Client: The target is the thioredoxin-like fold domain-containing protein from Riemerella columbipharyngis.

Target sequence: MFQWCCTQVPLDSLDGIMKREPRYILMNIRSKNCVYCLMQMKRLNKDKDLMRQLNENVYFVEWELEAQPDFSFGGRLFSKNKSAGRYPGEKFIDVYLQEVKGEIGYPLWFVFDKNYNFIYHYFGLLPNKSIMEMVEVLLRQENEK

Starting minibinder sequence: MKTINASIMFLKDGRILVIVQELDPSLPPNPGGPGYTEGRAIELKLPDDIDPSKIKPGVAVEITAPSADDDDIAEAVFEKLRELQ

Modelled complex:
């Protein structure tokens, strides 16, 4: 039974689920061999109340940048570029981080609204308290009719 | 003076959520990442002279603040946002 550990929505399922019930998307993207990414998920998984809030109130999507096969997001296809050797995940983050100066830090956090609009990014570890505060403000946004 | 990265989410009713990180060179980098502290969240009310519709969503800014106190961070964030609009 996955109930306590299975708040994550698979990236491949997200568009189908969003079509039926739109929610804010909280996305956590890890890189290969990322110690902070492992710490982030370990801390998150120990907080059952926070995991419940994620499951009930947003679509929490966690995936590895280098390992993601071709996928659709908001009806847009991200596929491996044969000639450049770029993976779908690399193309995806480039779309939203084009104008960001400096190095990308991991874990990478994105937030999208119910219409797939990009509204937030953050690099690095988030304390569970900060993740909860993020979920709470997104809930307030959703209570608007 | 503190070097702070501020990642900004615009909310309804003229509010923002800012997650701030302090630069700390003594912290180990992660792959491709900077030496920043763990983020903490501050919710702020935008002054009337800042129009969020004139600022690109998903903005993050590097600021210099006199301290890591919330009021000092808020004023530095607002000044930077005025520059961007």
């Amino acid at each position: 039974m996955f109930q306590w550990c299975c708040t994550q929505v698979p990236l491949d399922s997200l568009d189908g689920i969003m079509k039926r019930e739109p929610r804010y998307i909280l996305m956590n993207i890890r890189s290969k061999n990322c110690v902070y990414c492992l710490m982030q998920m370990k801390r998150l998984n120990k907080d059952k109340d926070l995991m419940r809030q994620l499951n009930e109130n947003v679509y929490f999507v966690e995936w590895e940048l280098e390992a993601q096969p071709d996928f659709s997001f908001g009806g847009r296809l991200f596929s491996k570029n044969k000639s450049a050797g770029r993976y779908p995940g690399e193309k995806f983050i480039d779309v939203y981080l084009q104008e960001v100066k400096g190095e990308i830090g991991y874990p990478l956090w994105f937030v999208f609204d119910k219409n797939y609009n990009f509204i937030y990014h953050y690099f690095g570890l988030l304390p569970n308290k900060s993740i909860m505060e993020m979920v709470e403000v997104l809930l307030r946004q959703e209570n608007e009719k | 003076m503190k070097t702070i990265n501020a990642s900004i989410m615009f909310l309804k009713d003229g509010r923002i959520l800012v997650i701030v990180q302090e630069l700390d060179p003594s912290l180990p980098p992660n792959p491709g990442g900077p030496g920043y502290t763990e983020g903490r969240a501050i919710e702020l009310k935008l002054p009337d002279d800042i129009d969020p519709s004139k600022i690109k969503p998903g903005v993050a800014v590097e600021i210099t603040a006199p301290s890591a106190d919330d009021d000092d961070i808020a004023e530095a964030v607002f000044e930077k946002l005025r520059e961007l609009q």

Consultant: All structures and binding outcomes here are computed rather than measured.

Client: For the first trial, what would you expect from I8->Y, I19->L and A60->T in the binder?

Consultant: Expect weaker binding, likely. Y8 only grazes target Y120, L19 keeps the isoleucine's contacts with target Y120, Y122 and L126, and T60 adds a hydrogen bond to target H121. However, binder G58 loses its backbone hydrogen bond with target I119, which may outweigh the gains. The starting design remains the baseline.

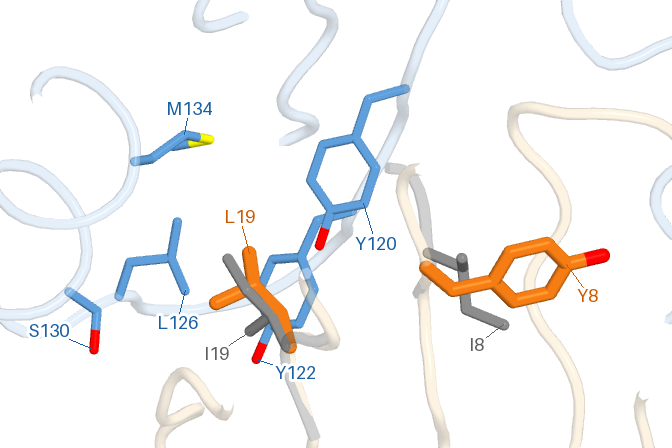
I19->L and I8->Y near target Y120, Y122 and L126, with old side chains gray, new ones orange and target residues blue. Each close-up shows one of several predicted models, with close polar atoms joined by dashes; a bond that most other predictions lack is treated as absent in the text.

Client: Does the variant with K12->P and P31->S enhance binding?

Consultant: No, it is predicted to reduce binding. P12 still touches target Q141 but gives up the lysine's hydrogen bonds to it, a plausible cost. S31 trades contact with target C34 for Y106. Neither mutation is kept.

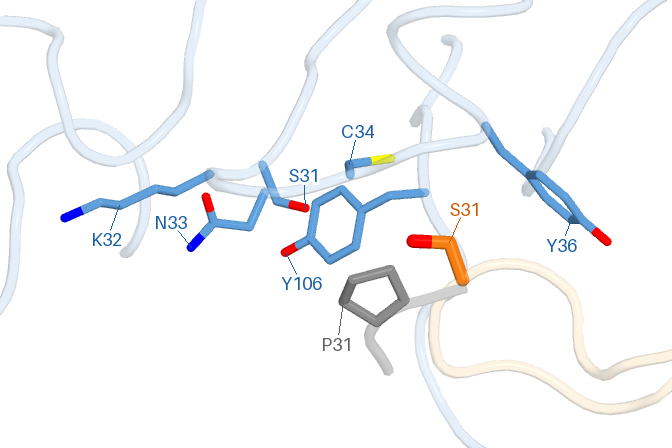
P31->S near target C34, Y36 and Y106.

Client: Is the variant with I8->V and L17->E a poorer binder than the baseline?

Consultant: Yes, it is modelled as poorer. Position 8 stays marginal. Binder L17 lay against target M134 and V137, whereas glutamate leaves that hydrophobic patch and brings a negative charge near target E133. Lost packing and repulsion are the likely reasons.

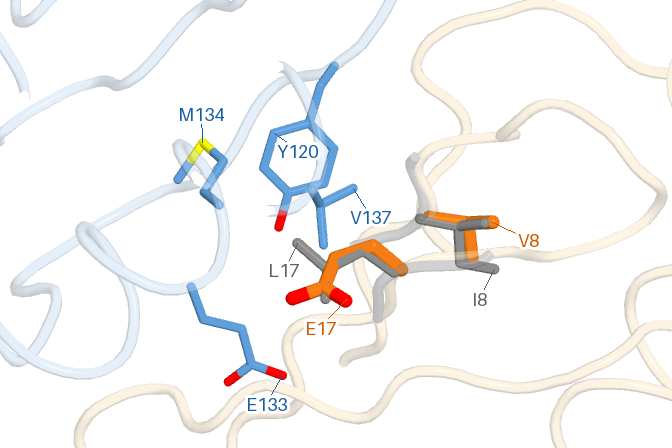
L17->E and I8->V with target Y120, E133, M134 and V137.

Client: Do F10->P, E43->D and G58->A tend to improve or spoil binding?

Consultant: They tend to spoil it, by prediction. D43 preserves the salt bridge to target R140. A58 meets target F118 and Y120 but loses the backbone bond with I119. P10 has little target contact, though proline may disturb the binder's first strand. The effects can't be separated.

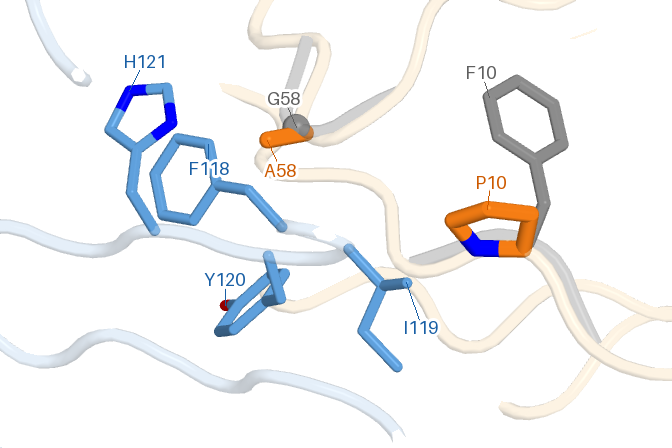
G58->A and F10->P beside target F118, I119, Y120 and H121.

Client: Do G33->N, A41->P and P52->V impair binding?

Consultant: No, predicted binding is left about intact. P41 rests against target S130 and E133 as alanine did, position 33 stays peripheral, and position 52 has no lasting target contact. Binder G39 loses its backbone bond with target L125, at no evident net cost. The baseline stands.

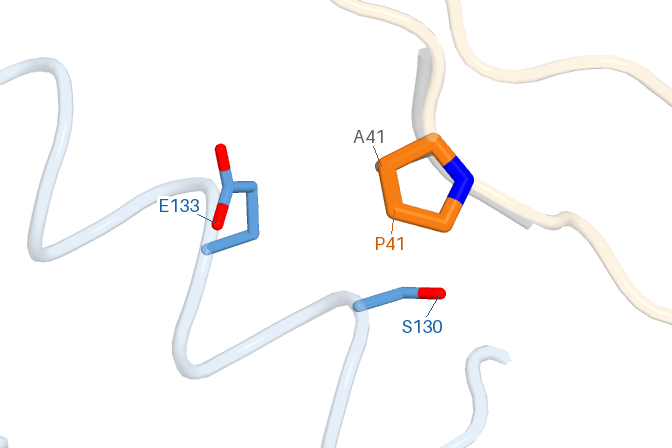
A41->P next to target S130 and E133.

Client: What is the expected outcome of N30->L and L46->I?

Consultant: Probably unchanged binding. L30 still leans on target Y36 but cannot make the asparagine's hydrogen bond to the backbone of target Y106, so that bond seems dispensable. Position 46 stays clear of the target. Neither is carried forward.

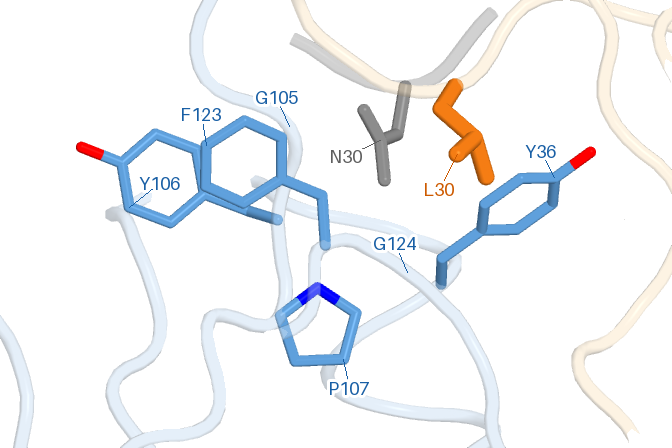
N30->L near target Y36 and Y106.

Client: What would you expect if L11->N and K12->R were applied?

Consultant: Expect weaker binding, likely. Binder L11 covered target V137 and Q141, while the polar N11 reaches only V137. R12 moves to target E144, abandoning the lysine's hydrogen bonds to Q141. Binder F10 picks up a backbone bond to Q141, apparently too little to compensate.

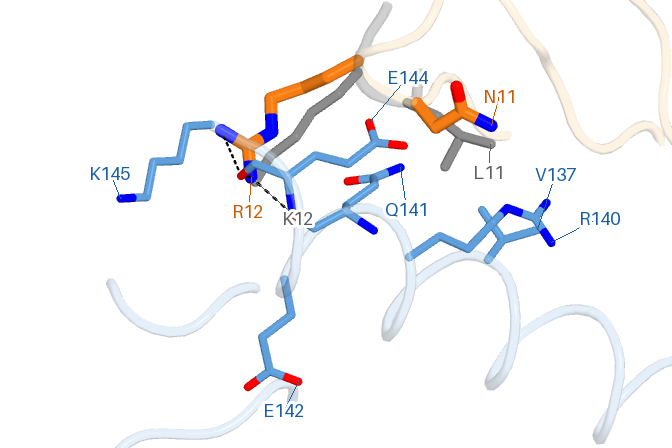
K12->R and L11->N with target V137, Q141 and E144.

Client: Does combining P34->G, A41->M and P57->D enhance binding?

Consultant: No, computed binding falls. M41 adds target M134 to the alanine's contacts, G34 loses a faint touch on target G105, and D57 stays marginal. Binder G58, next door, loses its backbone bond with target I119. Replacing two prolines may loosen the binder's loops.

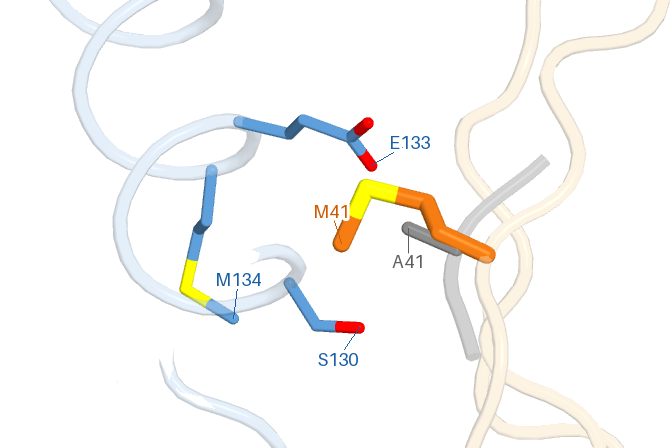
A41->M against target S130, E133 and M134.

Client: Is the variant with F10->Y and A41->P a poorer binder?

Consultant: Yes, it is predicted to be far poorer, with no reliable bound arrangement. A41->P was tolerated in other company, which casts suspicion on F10->Y or the pairing. Yet binder F10 only brushed target Q141, so the contacts don't explain this.

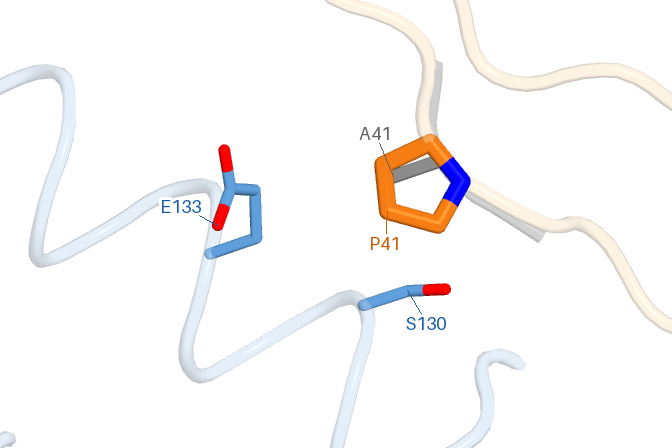
A41->P with target S130 and E133.

Client: Would M9->V, K12->G and K56->N improve or spoil binding?

Consultant: They are expected to spoil it badly, and the binder can't be placed with confidence. The original residues supplied packing against target Y120 and M134, hydrogen bonds to Q141, and a salt bridge to E99, respectively. Shorter replacements could weaken all three sites.

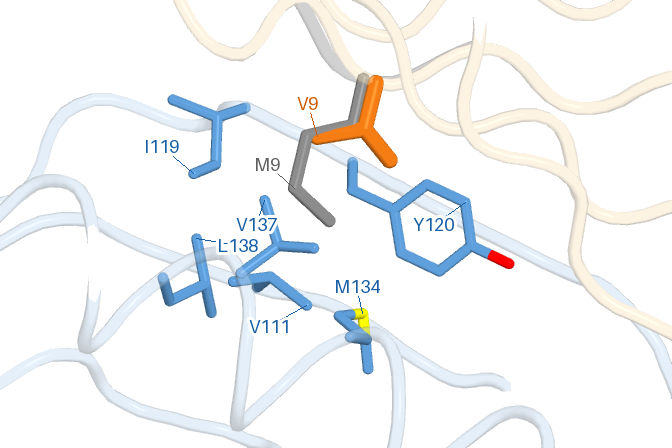
M9->V among target V111, I119, Y120, M134 and L138.

Client: Do L11->Y and L17->R impair binding?

Consultant: Yes, predicted binding is impaired. Y11 keeps the leucine's contacts with target V137 and Q141. R17 gains a salt bridge to target E133 and a hydrogen bond to the S130 backbone, but leaves M134 and V137. With either charge tried at position 17, the design suffers, suggesting that hydrophobic cover matters more there.

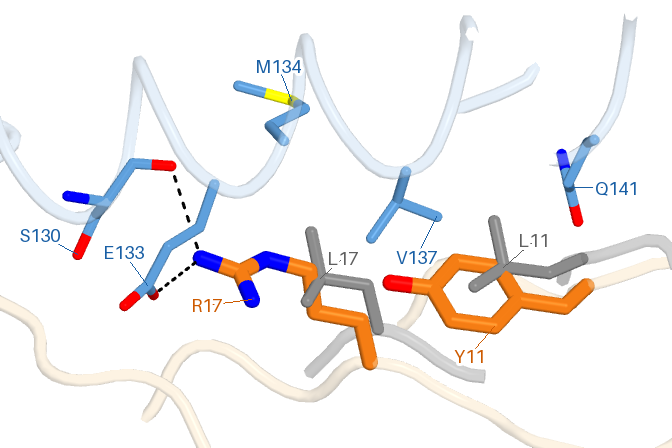
L17->R and L11->Y with target S130, E133, M134, V137 and Q141.

Client: What is the expected outcome of P34->A, E38->R and G39->R?

Consultant: Probably greatly diminished binding, with no dependable model of the complex. Binder P34 was peripheral, but E38 formed a salt bridge with target R43, which arginine would repel. G39 hydrogen-bonded through its backbone to target Y122, L125 and S130, a close approach that may leave no room for a long side chain.

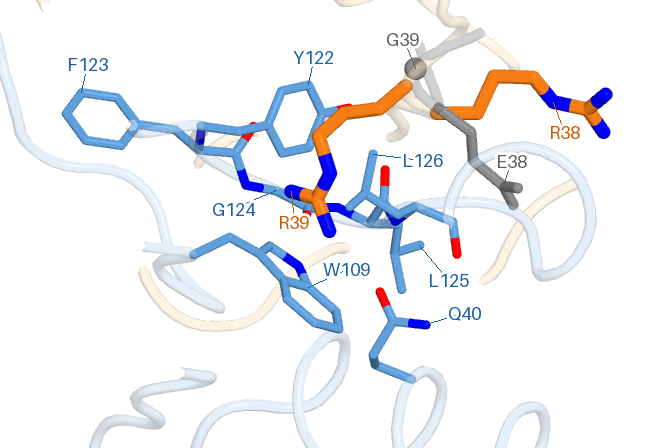
G39->R and E38->R laid onto the earlier design's pose, near target Y122, G124 and L125.

Client: What would you expect from S7->L, L17->V and N30->Y?

Consultant: Expect much weaker binding, likely. L7 adds target Y122 to its contact with Y120, and Y30 reaches target G124 and L125, but the smaller V17 loses M134. The binder shifts, separating its L11 from target V137 and breaking its K12 hydrogen bonds to Q141. The new contacts seem to come at the expense of the target's helix.

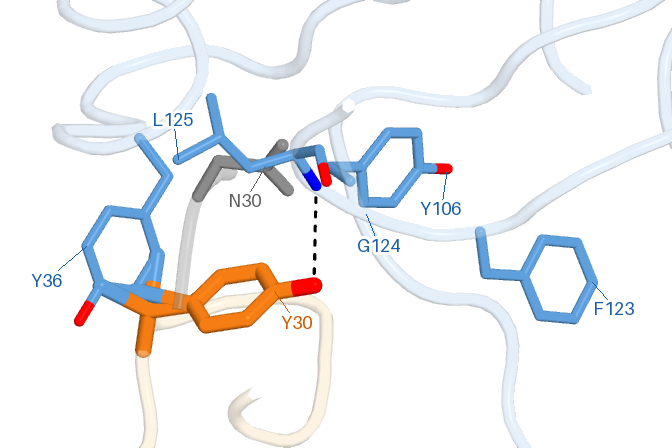
N30->Y near target Y36, G124 and L125, with the old binder laid onto the new pose.

Client: Does the variant with S7->G and E38->D enhance binding?

Consultant: No, it reduces modelled binding. G7 scarcely meets target Y120, where serine sat snugly, and glycine generally destabilizes strands. D38 keeps the salt bridge to target R43 and contact with P127 but no longer reaches L125. Either shortening could contribute.

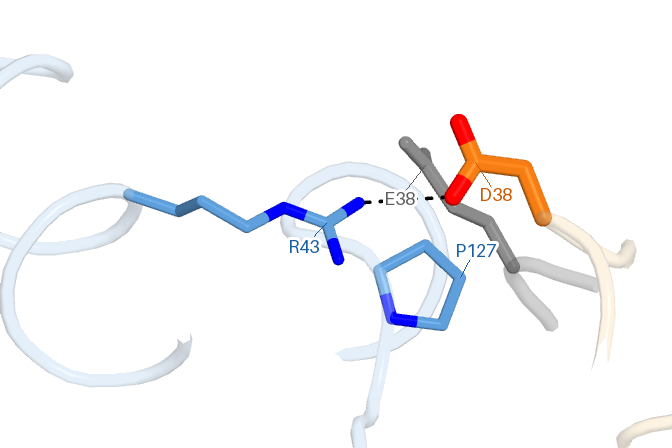
E38->D with target R43 and P127, the old binder laid onto the new pose.

Client: Is the variant with K12->P, L17->F and P31->S a poorer binder than the baseline?

Consultant: No, it is predicted to be a far better binder, and becomes the baseline. K12->P and P31->S were unfavorable as a pair, so L17->F makes the difference. Its ring keeps target M134 and V137 and extends to E133, presumably covering the helix more fully. P12 again forgoes hydrogen bonds to target Q141, and S31 leaves target C34 to skim I104 and G105. Binder D13 also gains a salt bridge to target R140.

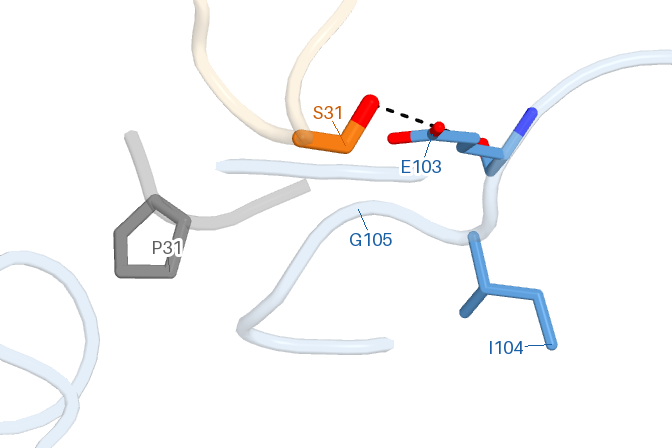
P31->S near target E103, I104 and G105, with the old binder laid onto the new pose.

Client: Do M9->W and G32->Y tend to improve or spoil binding?

Consultant: They spoil it greatly, by prediction. In the baseline, binder M9 nestles among target V111, I119, Y120, M134 and L138. W9 keeps these and adds V137, while Y32 meets target G105. But binder L11 loses target Q141, and the bridge from binder D13 to target R140 breaks. The added bulk may wedge the partners apart.

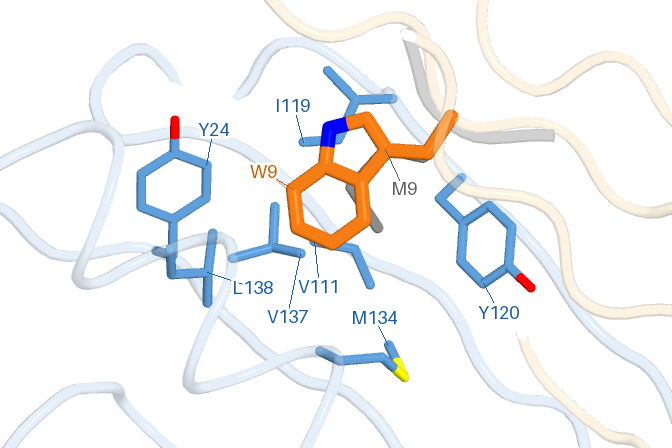
M9->W among target V111, I119, Y120, M134, V137 and L138.

Client: Do M9->L, P12->R and A41->V impair binding?

Consultant: Yes, predicted binding is severely impaired, and no trustworthy placement emerges. Branched leucine may fit the hydrophobic pocket less well than flexible methionine. The other mutations alter contacts with target Q141 and E133, however, so no single cause is established.

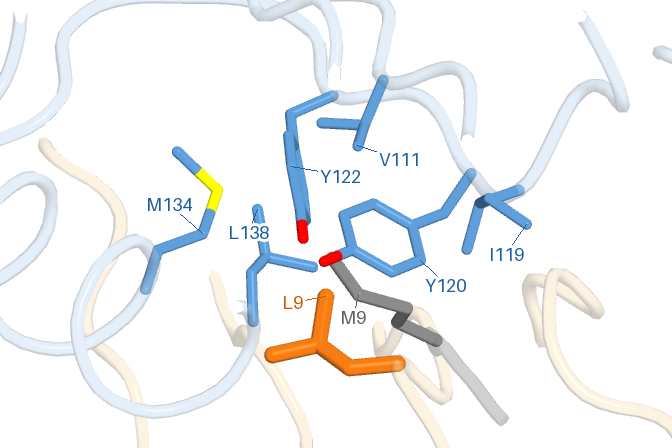
L9 from M9->L with target V111, I119, Y120, M134 and L138.

Client: What is the expected outcome of L23->Y and P34->K?

Consultant: Probably improved binding, and both mutations are kept. Neither position has lasting target contact before or after, although binder D13 now settles against target Q141. The contacts don't really explain the gain, which may arise within the binder.

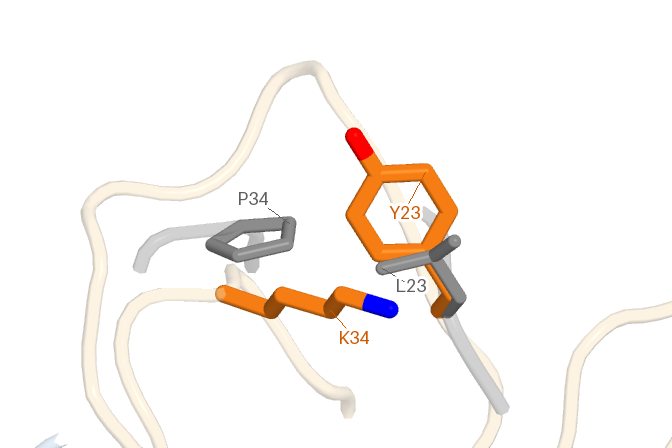
P34->K and L23->Y, with no target residue close enough to be drawn.

Client: Which design is best overall?

Consultant: That last one, predicted to bind far better than the start through a confidently modelled interface. It carries K12->P, L17->F, L23->Y, P31->S and P34->K.

Final sequence: MKTINASIMFLPDGRIFVIVQEYDPSLPPNSGGKGYTEGRAIELKLPDDIDPSKIKPGVAVEITAPSADDDDIAEAVFEKLRELQ

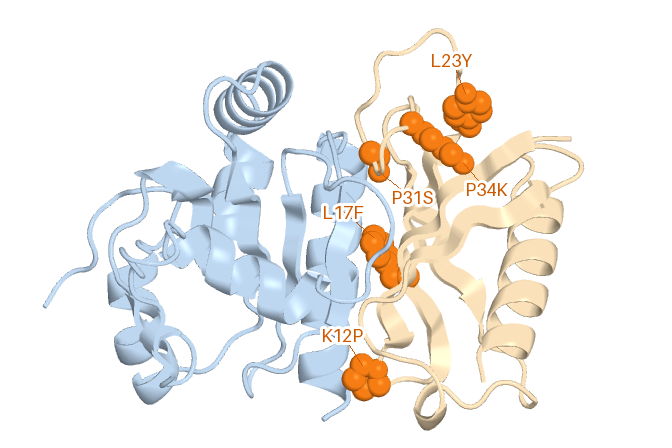
The final complex, target pale blue and binder pale orange, with side chains that differ from the start as orange spheres.

Client: What does this target want from a binder?

Consultant: The predictions favor hydrophobic cover between the target's strand at Y120 and its helix at M134 and V137. The clearest preference is phenylalanine at binder position 17. Methionine suits position 9, where every variant with a replacement fared far worse, though each carried other mutations. Binder L11 and I19 extend this surface, and S7 and A41 add small side chains at its margins.

Around it, the favored design pairs binder D13 and E43 with target R140, binder E38 with target R43, and binder K56 with target E99. Binder D13 and Q21 hydrogen-bond to target Q141 and Y122, respectively, and glycines at binder positions 39 and 58 bring the backbone close enough to do likewise with target S130 and H121.

Mostly on evidence from combined mutations, the predictions discourage charged or smaller residues at binder position 17, bulk or branching at 9, arginines at 38 and 39, and changes at 10. They also disfavor extra contacts that come at the cost of the binder's hold on the target's helix.